Side-chain changes in a minibinder against a Rotaria globin-sensor protein

The target was a globin-sensor domain-containing protein from Rotaria.

Target sequence: MIMAEHIDNDRLQNEIHYRFDYFSKLINFTTEAVTALNTFASAALPVIPDIVDSVYRKVFQYDDTKNYFIIHNENLSLESAPVAYRRDMLSGYFKRVLLQREWANEFLAYISTVGRMHTNKSLLIEAVWSNESLGGNIKRSILLALNKVFRIQSDLFLMDYLESSQDNSSTPTTFHEKGKCICS

Starting binder sequence: SEIRERLRRVAEAHERGELSSRRLFRFLSSLSDSELFLFGKVAGELGIPEESESVFIYNMAVINRFLN

This is the structural model for those sequences.
């Protein structure tokens, strides 16, 4: 390819796949990283419920935090149907990230939705470290892959993916989002 | 109040597909603790069902706020 690759700034700001391709090359996110995540998925799937349980146990540890989750004036416990549903949805998120093989536009949009969930990063890192059946070299590869996933997720989240810049649809003008925060 | 009305409009816009889930999450992330709590109450008042993406995004915003 040419010595200085030409970057189309308009596409970089408006096309999620173009931005992903650029950023993945920048941080060397390759099929090796995806393979590492998929390899970890086999070891991780049985313990994902425990990871999710630890999240919700922390939520329910304090009434002030738990009360945020009471939406329909229901009595919530860790075993109630609404909490069980919410735990399943979070489990699905973890499983999807680890199992996804093709990182196409639909998946990129999916992971960009909640790109700043630092709790997910810490929980997954802890799961890798605590796994007794994975070798050290494999753990290293998985941790590097996870770090790159969270960098991509964070970058795509900051992307100013504004459909208002592409058509006449109403903009989310009540938000301070520009896809490139001034510092936040 | 003005904030309650704004939260209602945001929740309704997301339910109608006029606001993306990414933008909803960013909006919720910008709220104060009391405003975030109020969003949950507004969603309930609007009858937004448990399986709605709006509730999922709200739950994720709360988890992110308090478990980092």
């Amino acid at each position: 390819m040419i010595m200085a690759e030409h970057i189309d700034n308009d596409r970089l700001q408006n096309e999620i796949h173009y931005r992903f391709d650029y950023f993945s090359k920048l941080i060397n996110f390759t099929t090796e990283a995806v393979t590492a995540l998929n390899t970890f998925a086999s070891a991780a799937l049985p313990v994902i419920p425990d990871i999710v349980d630890s999240v919700y146990r922390k939520v329910f540890q304090y009434d002030d935090t738990k009360n945020y989750f009471i939406i329909h004036n229901e009595n919530l416990s860790l075993e109630s149907a609404p909490v069980a549903y919410r735990r399943d949805m979070l489990s699905g998120y973890f499983k999807r990230v680890l199992l996804q093989r093709e990182w196409a536009n639909e998946f990129l949009a999916y992971i960009s939705t909640v790109g700043r969930m630092h709790t997910n990063k810490s929980l997954l890192i802890e799961a890798v470290w605590s796994n007794e059946s994975l070798g050290g070299n494999i753990k290293r590869s998985i941790l590097l892959a996870l770090n790159k996933v969270f960098r991509i997720q964070s970058d795509l989240f900051l992307m100013d993916y504004l459909e208002s810049s592409q058509d006449n649809s109403s903009t989310p003008t009540t938000f301070h989002e520009k896809g490139k925060c001034i510092c936040s | 109040s003005e904030i309650r009305e704004r939260l209602r409009r945001v929740a309704e816009a997301h339910e109608r597909g006029e606001l993306s889930s990414r933008r909803l999450f960013r909006f919720l992330s910008s709220l104060s603790d009391s405003e975030l709590f109020l969003f949950g109450k507004v969603a309930g008042e609007l009858g937004i069902p448990e399986e709605s993406e709006s509730v999922f995004i709200y739950n994720m915003a709360v988890i992110n706020r308090f478990l980092n």

All structures and binding outcomes described here were computed predictions, not experimental measurements.

1. Ser20→Arg + Phe37→Arg + Val62→Leu in the binder was predicted to favor complex formation. Arg20, in a loop, formed a new salt bridge with target Glu163. In helix 3, Arg37 kept the phenylalanine's packing against target Asn67 and Tyr68 and added hydrogen bonds to the backbone of Asn67 and Ile70. Leu62, in helix 4, lay against target Tyr68 and Phe69, as valine had. No single change could be credited, and this mutant became the reference, the design against which the next was compared.

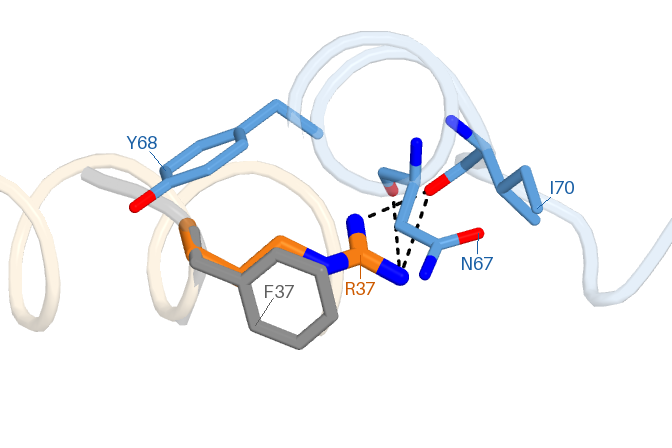
Phe37→Arg, with the old side chain gray, the new one orange, and target Asn67, Tyr68 and Ile70 blue. Throughout, dashed lines are the polar contacts of just the one model drawn; a bond that most other predictions lack is treated as absent in the text.

2. Predicted affinity after Asn59→Asp stood far above that of the reference. The helix 4 asparagine had merely rested against target Arg86, whereas aspartate formed a salt bridge with it, hydrogen-bonded to target Tyr56 and touched Phe69. Supplying a complementary charge without extra bulk probably explained the gain. The change was carried forward.

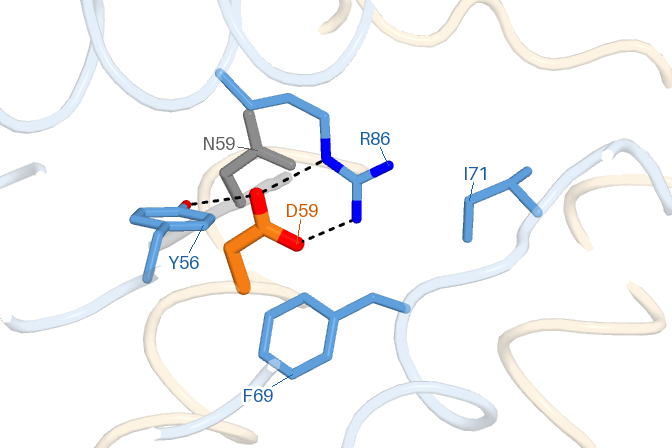
Asn59→Asp with target Tyr56, Phe69, Ile71 and Arg86.

3. With Asp33→Ser, the complex was expected to be about as stable as before. Both side chains only grazed target Tyr68 from helix 3, so the charge apparently mattered little at this edge of the interface. The reference was retained.

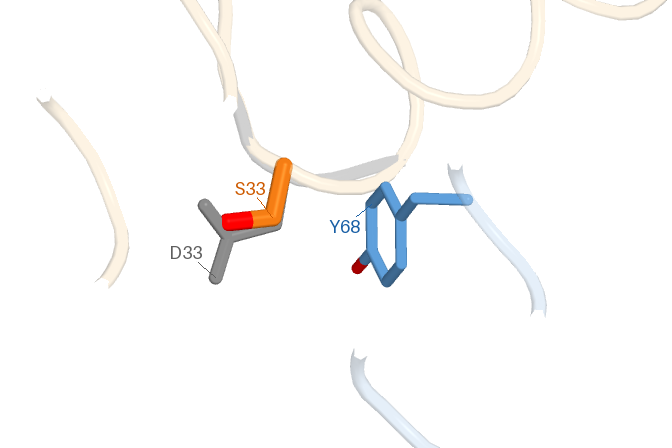
Asp33→Ser beside target Tyr68, with the old binder superposed on the new pose.

4. Arg16→Tyr + Arg20→Leu was predicted to strongly disfavor complex formation. Position 16, in helix 1, had no persistent target contact in either form. Leu20 lost the arginine's contact with target Tyr161, and nearby binder Arg22 shifted from target Phe157, Met159 and Tyr161 toward Asp160 and Glu163. That rearrangement may have contributed, but neither change was isolated, and neither was kept.

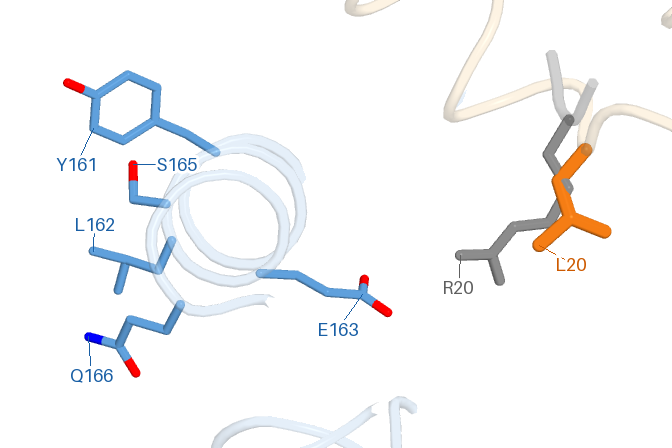
Arg20→Leu with target Tyr161, Leu162 and Glu163.

5. Computed affinity after Leu62→Tyr + Ile63→Trp fell far below that of the reference. In helix 4, Leu62 had fitted against target Tyr68 and Phe69, and Ile63 against target Val55 and Tyr56. The mutant could not be placed reliably on the target and was discarded. Two large aromatic side chains may have overfilled a surface suited to aliphatic ones.

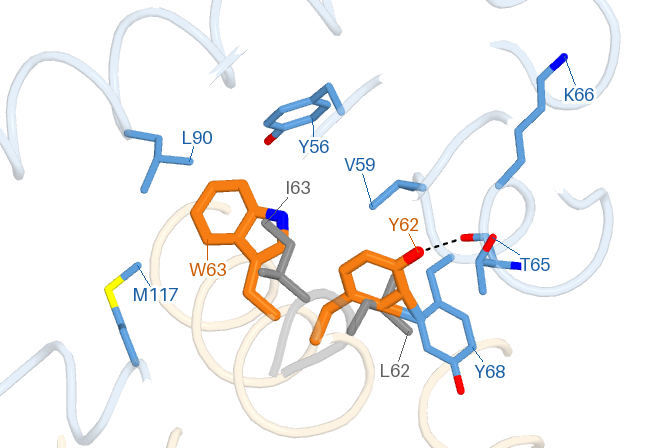
Leu62→Tyr + Ile63→Trp with target Tyr56, Val59, Tyr68 and Met117.

6. Once the binder acquired Phe56→Arg + Met60→Arg + Ile63→Val, the modelled complex was far less stable, with no dependable binding geometry. Phe56 had covered target Met89, Leu90 and Tyr93, and Met60 had met target Leu90 and Val114. Burying two charges against this largely nonpolar patch was plausibly costly, although the shorter side chain at 63 could also have contributed. The mutant was set aside.

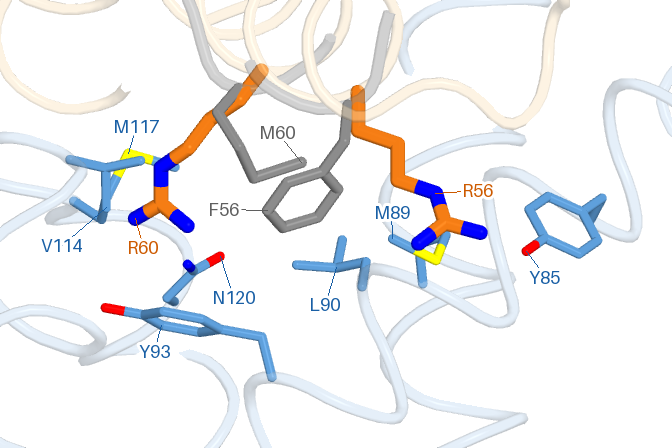
Phe56→Arg + Met60→Arg, overlaid on the earlier pose, with target Met89, Leu90, Tyr93 and Val114.

7. Arg16→Asn + Arg20→Ser + Ile48→Val was predicted to leave complex formation essentially unaffected, and was not adopted. Asn16 stayed clear of the target, and loop residue 48 kept its hydrogen bond to target His72, made through the binder's backbone. Ser20 gave up the contact with target Tyr161, which suggested that losing this contact did not alone explain the fourth mutant.

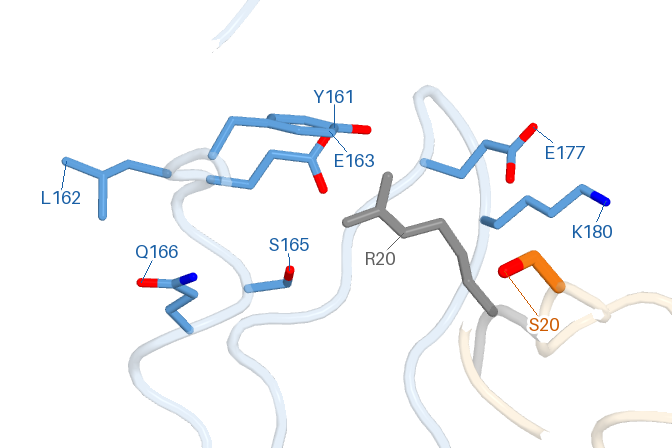
Arg20→Ser with target Tyr161, Leu162 and Glu163.

8. Predicted affinity after Asp33→Ser + Ala43→Leu stood above that of the reference. In helix 3, alanine had scarcely reached target Ile71, whereas the longer leucine packed against it. Binder Phe66 also gained contact with target Val59. Since Asp33→Ser alone had been neutral, the added hydrophobic packing of Leu43 was the likelier cause. Both changes entered the reference.

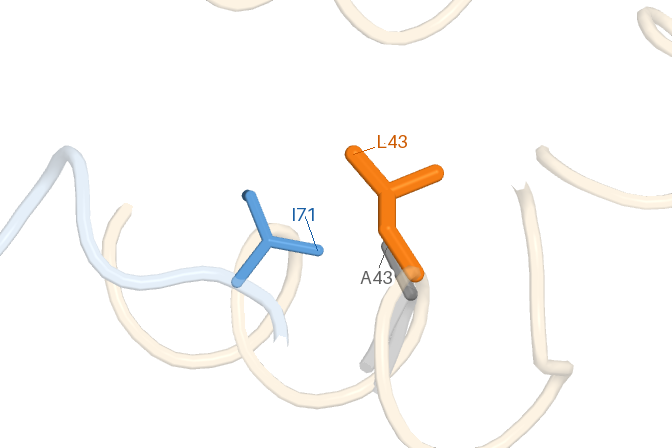
Ala43→Leu beside target Ile71.

9. With Asn68→Ile, the complex was expected to be far less stable. The binder's terminal asparagine had hydrogen-bonded to the backbone of target Arg116, His118 and Thr119 and packed against Met117 and His118. Isoleucine bonded only to Thr119, through its own backbone. This stretch of the target appeared to need a polar partner, and Asn68 was retained.

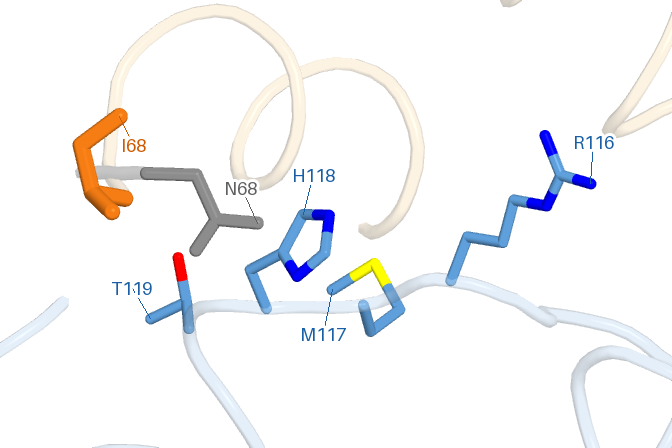
Asn68→Ile with target Arg116, Met117, His118 and Thr119.

10. Glu53→Ile was computed to strongly disfavor complex formation and was dropped. The helix 4 glutamate had made no lasting target contact, yet the mutant had no reliable placement. The contacts did not explain this result.

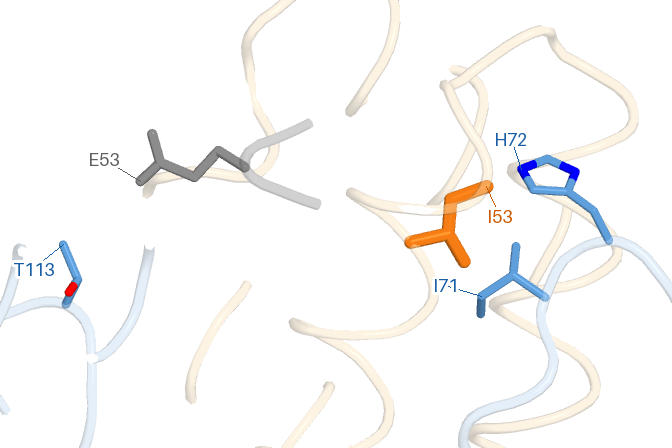
Glu53→Ile, overlaid on the earlier pose, with target Ile71, His72 and Thr113.

11. Modelled affinity after Ser33→Met stood roughly level with that of the reference. Methionine packed against target Tyr68, which serine had only brushed, but the extra contact brought no evident benefit. Position 33 thus seemed to tolerate acidic, small polar and hydrophobic side chains alike. Serine stayed.

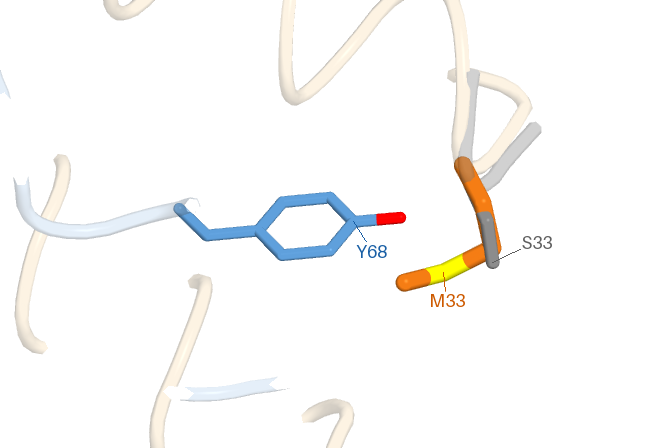
Ser33→Met beside target Tyr68.

12. With Arg26→Val + Leu62→Trp + Leu67→Val, the predicted complex was far less stable and its geometry uncertain. Arg26, in helix 2, had formed a salt bridge with target Asp160 and a hydrogen bond to the Phe157 backbone, neither possible for a valine side chain. Leu67, in helix 4, had nestled among target Val55, Lys58, Val59 and Thr119. Lost polar bonds, shorter reach at 67 and bulk at 62 were all possible causes. None of the changes was kept.

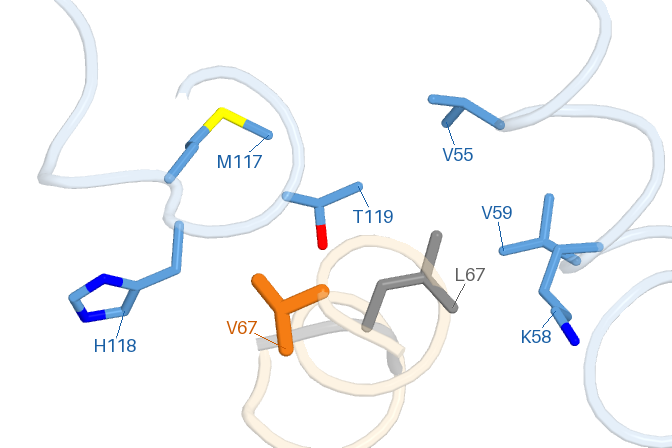
Leu67→Val, overlaid on the earlier pose, with target Val55, Lys58, Val59 and Thr119.

13. Arg20→Tyr + Met60→Val + Phe66→Leu was predicted to disfavor complex formation. Tyr20 preserved the contact with target Glu163. In helix 4, Val60 still met target Val114 but exchanged Leu90 for Met117, while Leu66 held target Thr65 and Tyr68 but no longer reached Val59 or Phe69. The smaller side chains may have left the hydrophobic interface underfilled. The reference was unchanged.

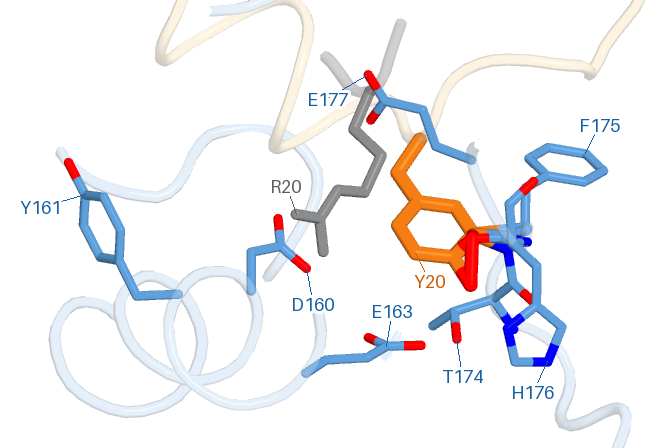
Arg20→Tyr with target Asp160, Tyr161 and Glu163.

14. Computed affinity after Asp59→Gly + Met60→Tyr + Phe66→Leu lay far below that of the reference, and no trustworthy pose emerged. Glycine removed the carboxylate that had engaged target Arg86 and Tyr56, and it also tends to destabilize helices. A bulkier residue at 60 and a smaller one at 66 may have compounded the loss. The mutant was discarded.

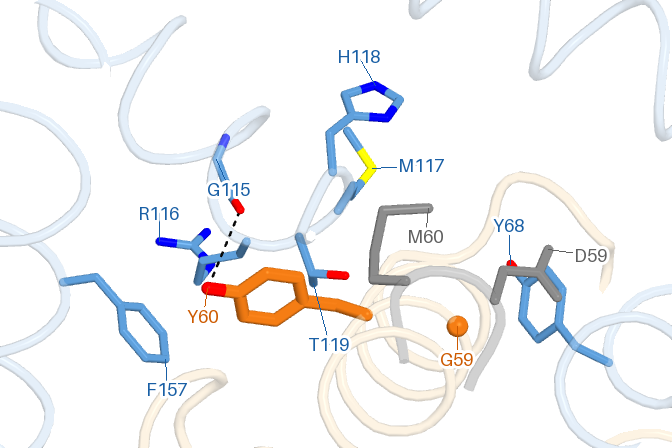
Asp59→Gly + Met60→Tyr with target Tyr68, Met117 and Phe157.

15. Given Arg20→Met + Arg22→Trp + Gly40→Gln, the complex was expected to be far less stable. Met20 lost touch with target Glu163. In helix 2, Arg22 had lain against target Thr113, Phe157 and Tyr161 and hydrogen-bonded to the Met159 backbone; tryptophan instead packed against target Ile16, Ala109, Ser112 and Met159, without that bond. Gln40, in helix 3, added hydrogen bonds to the backbone of target Asn67, Tyr68 and Ile70. Disruption around helix 2 may have outweighed these additions, though the effects could not be separated. The reference was retained.

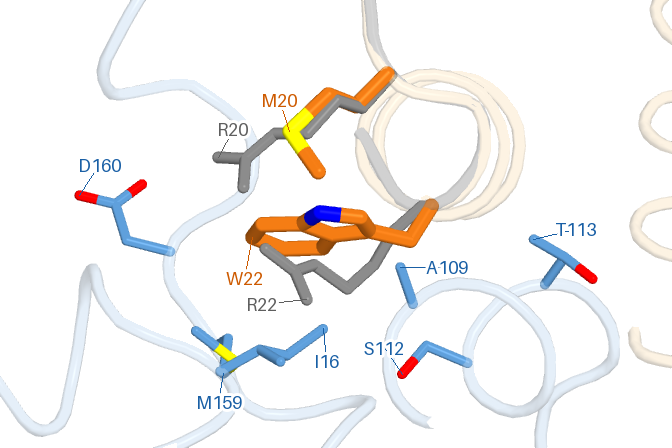
Arg20→Met + Arg22→Trp with target Ile16, Ala109, Ser112 and Met159, the old binder superposed on the new pose.

16. Leu62→Trp was predicted to strongly disfavor complex formation and was not adopted. Tryptophan still touched target Tyr68 and Phe69, but binder Phe66 and Leu67 both lost contact with target Val59, as though the larger ring had displaced the end of helix 4. This agreed with the fifth and twelfth mutants, which also carried an aromatic residue here.

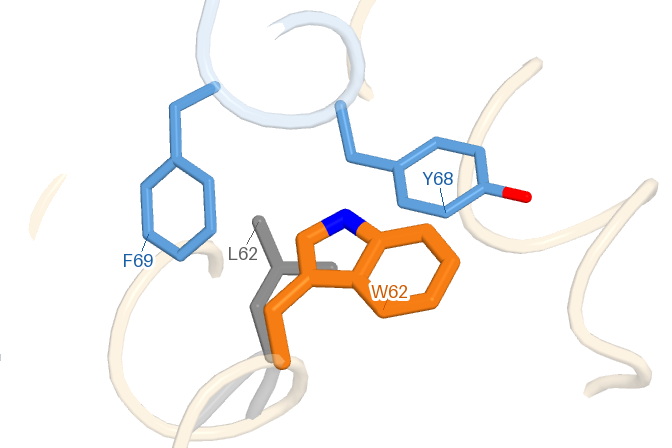
Leu62→Trp with target Tyr68 and Phe69, the old binder superposed on the new pose.

The best design overall was the eighth mutant, carrying Ser20→Arg + Asp33→Ser + Phe37→Arg + Ala43→Leu + Asn59→Asp + Val62→Leu. Its predicted binding was far better than that of the starting design, and its interface was modelled with confidence.

Final binder sequence: SEIRERLRRVAEAHERGELRSRRLFRFLSSLSSSELRLFGKVLGELGIPEESESVFIYDMALINRFLN

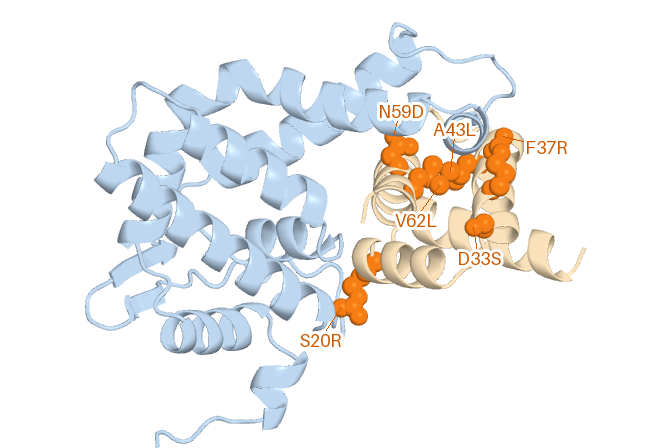
The final complex, with the target pale blue, the binder pale orange and side chains that differ from the start as orange spheres.

The predictions favored an interface carried by binder helix 4, with an aspartate set in a closely fitted hydrophobic face. Asp59, paired with target Arg86 and Tyr56, gave the clearest single gain. Around it, the favored binder had aromatic Phe56 and Phe66, flexible Met60, and aliphatic Leu62, Ile63 and Leu67, although most of these were varied only in combination. The polar Asn68 secured the binder's end to the target backbone. On the flanks, the predictions favored Leu43 against target Ile71 and, less certainly, arginines at 22, 26 and 37 that donated hydrogen bonds to the target backbone. Binder position 33 was permissive.

The predictions argued against tryptophan at binder position 62 and isoleucine at 68 or 53, the last despite its lack of contacts in the reference. Combined changes further cautioned against charging or shrinking the hydrophobic residues of helix 4, removing Asp59, or replacing Arg22 or Arg26 with nonpolar side chains.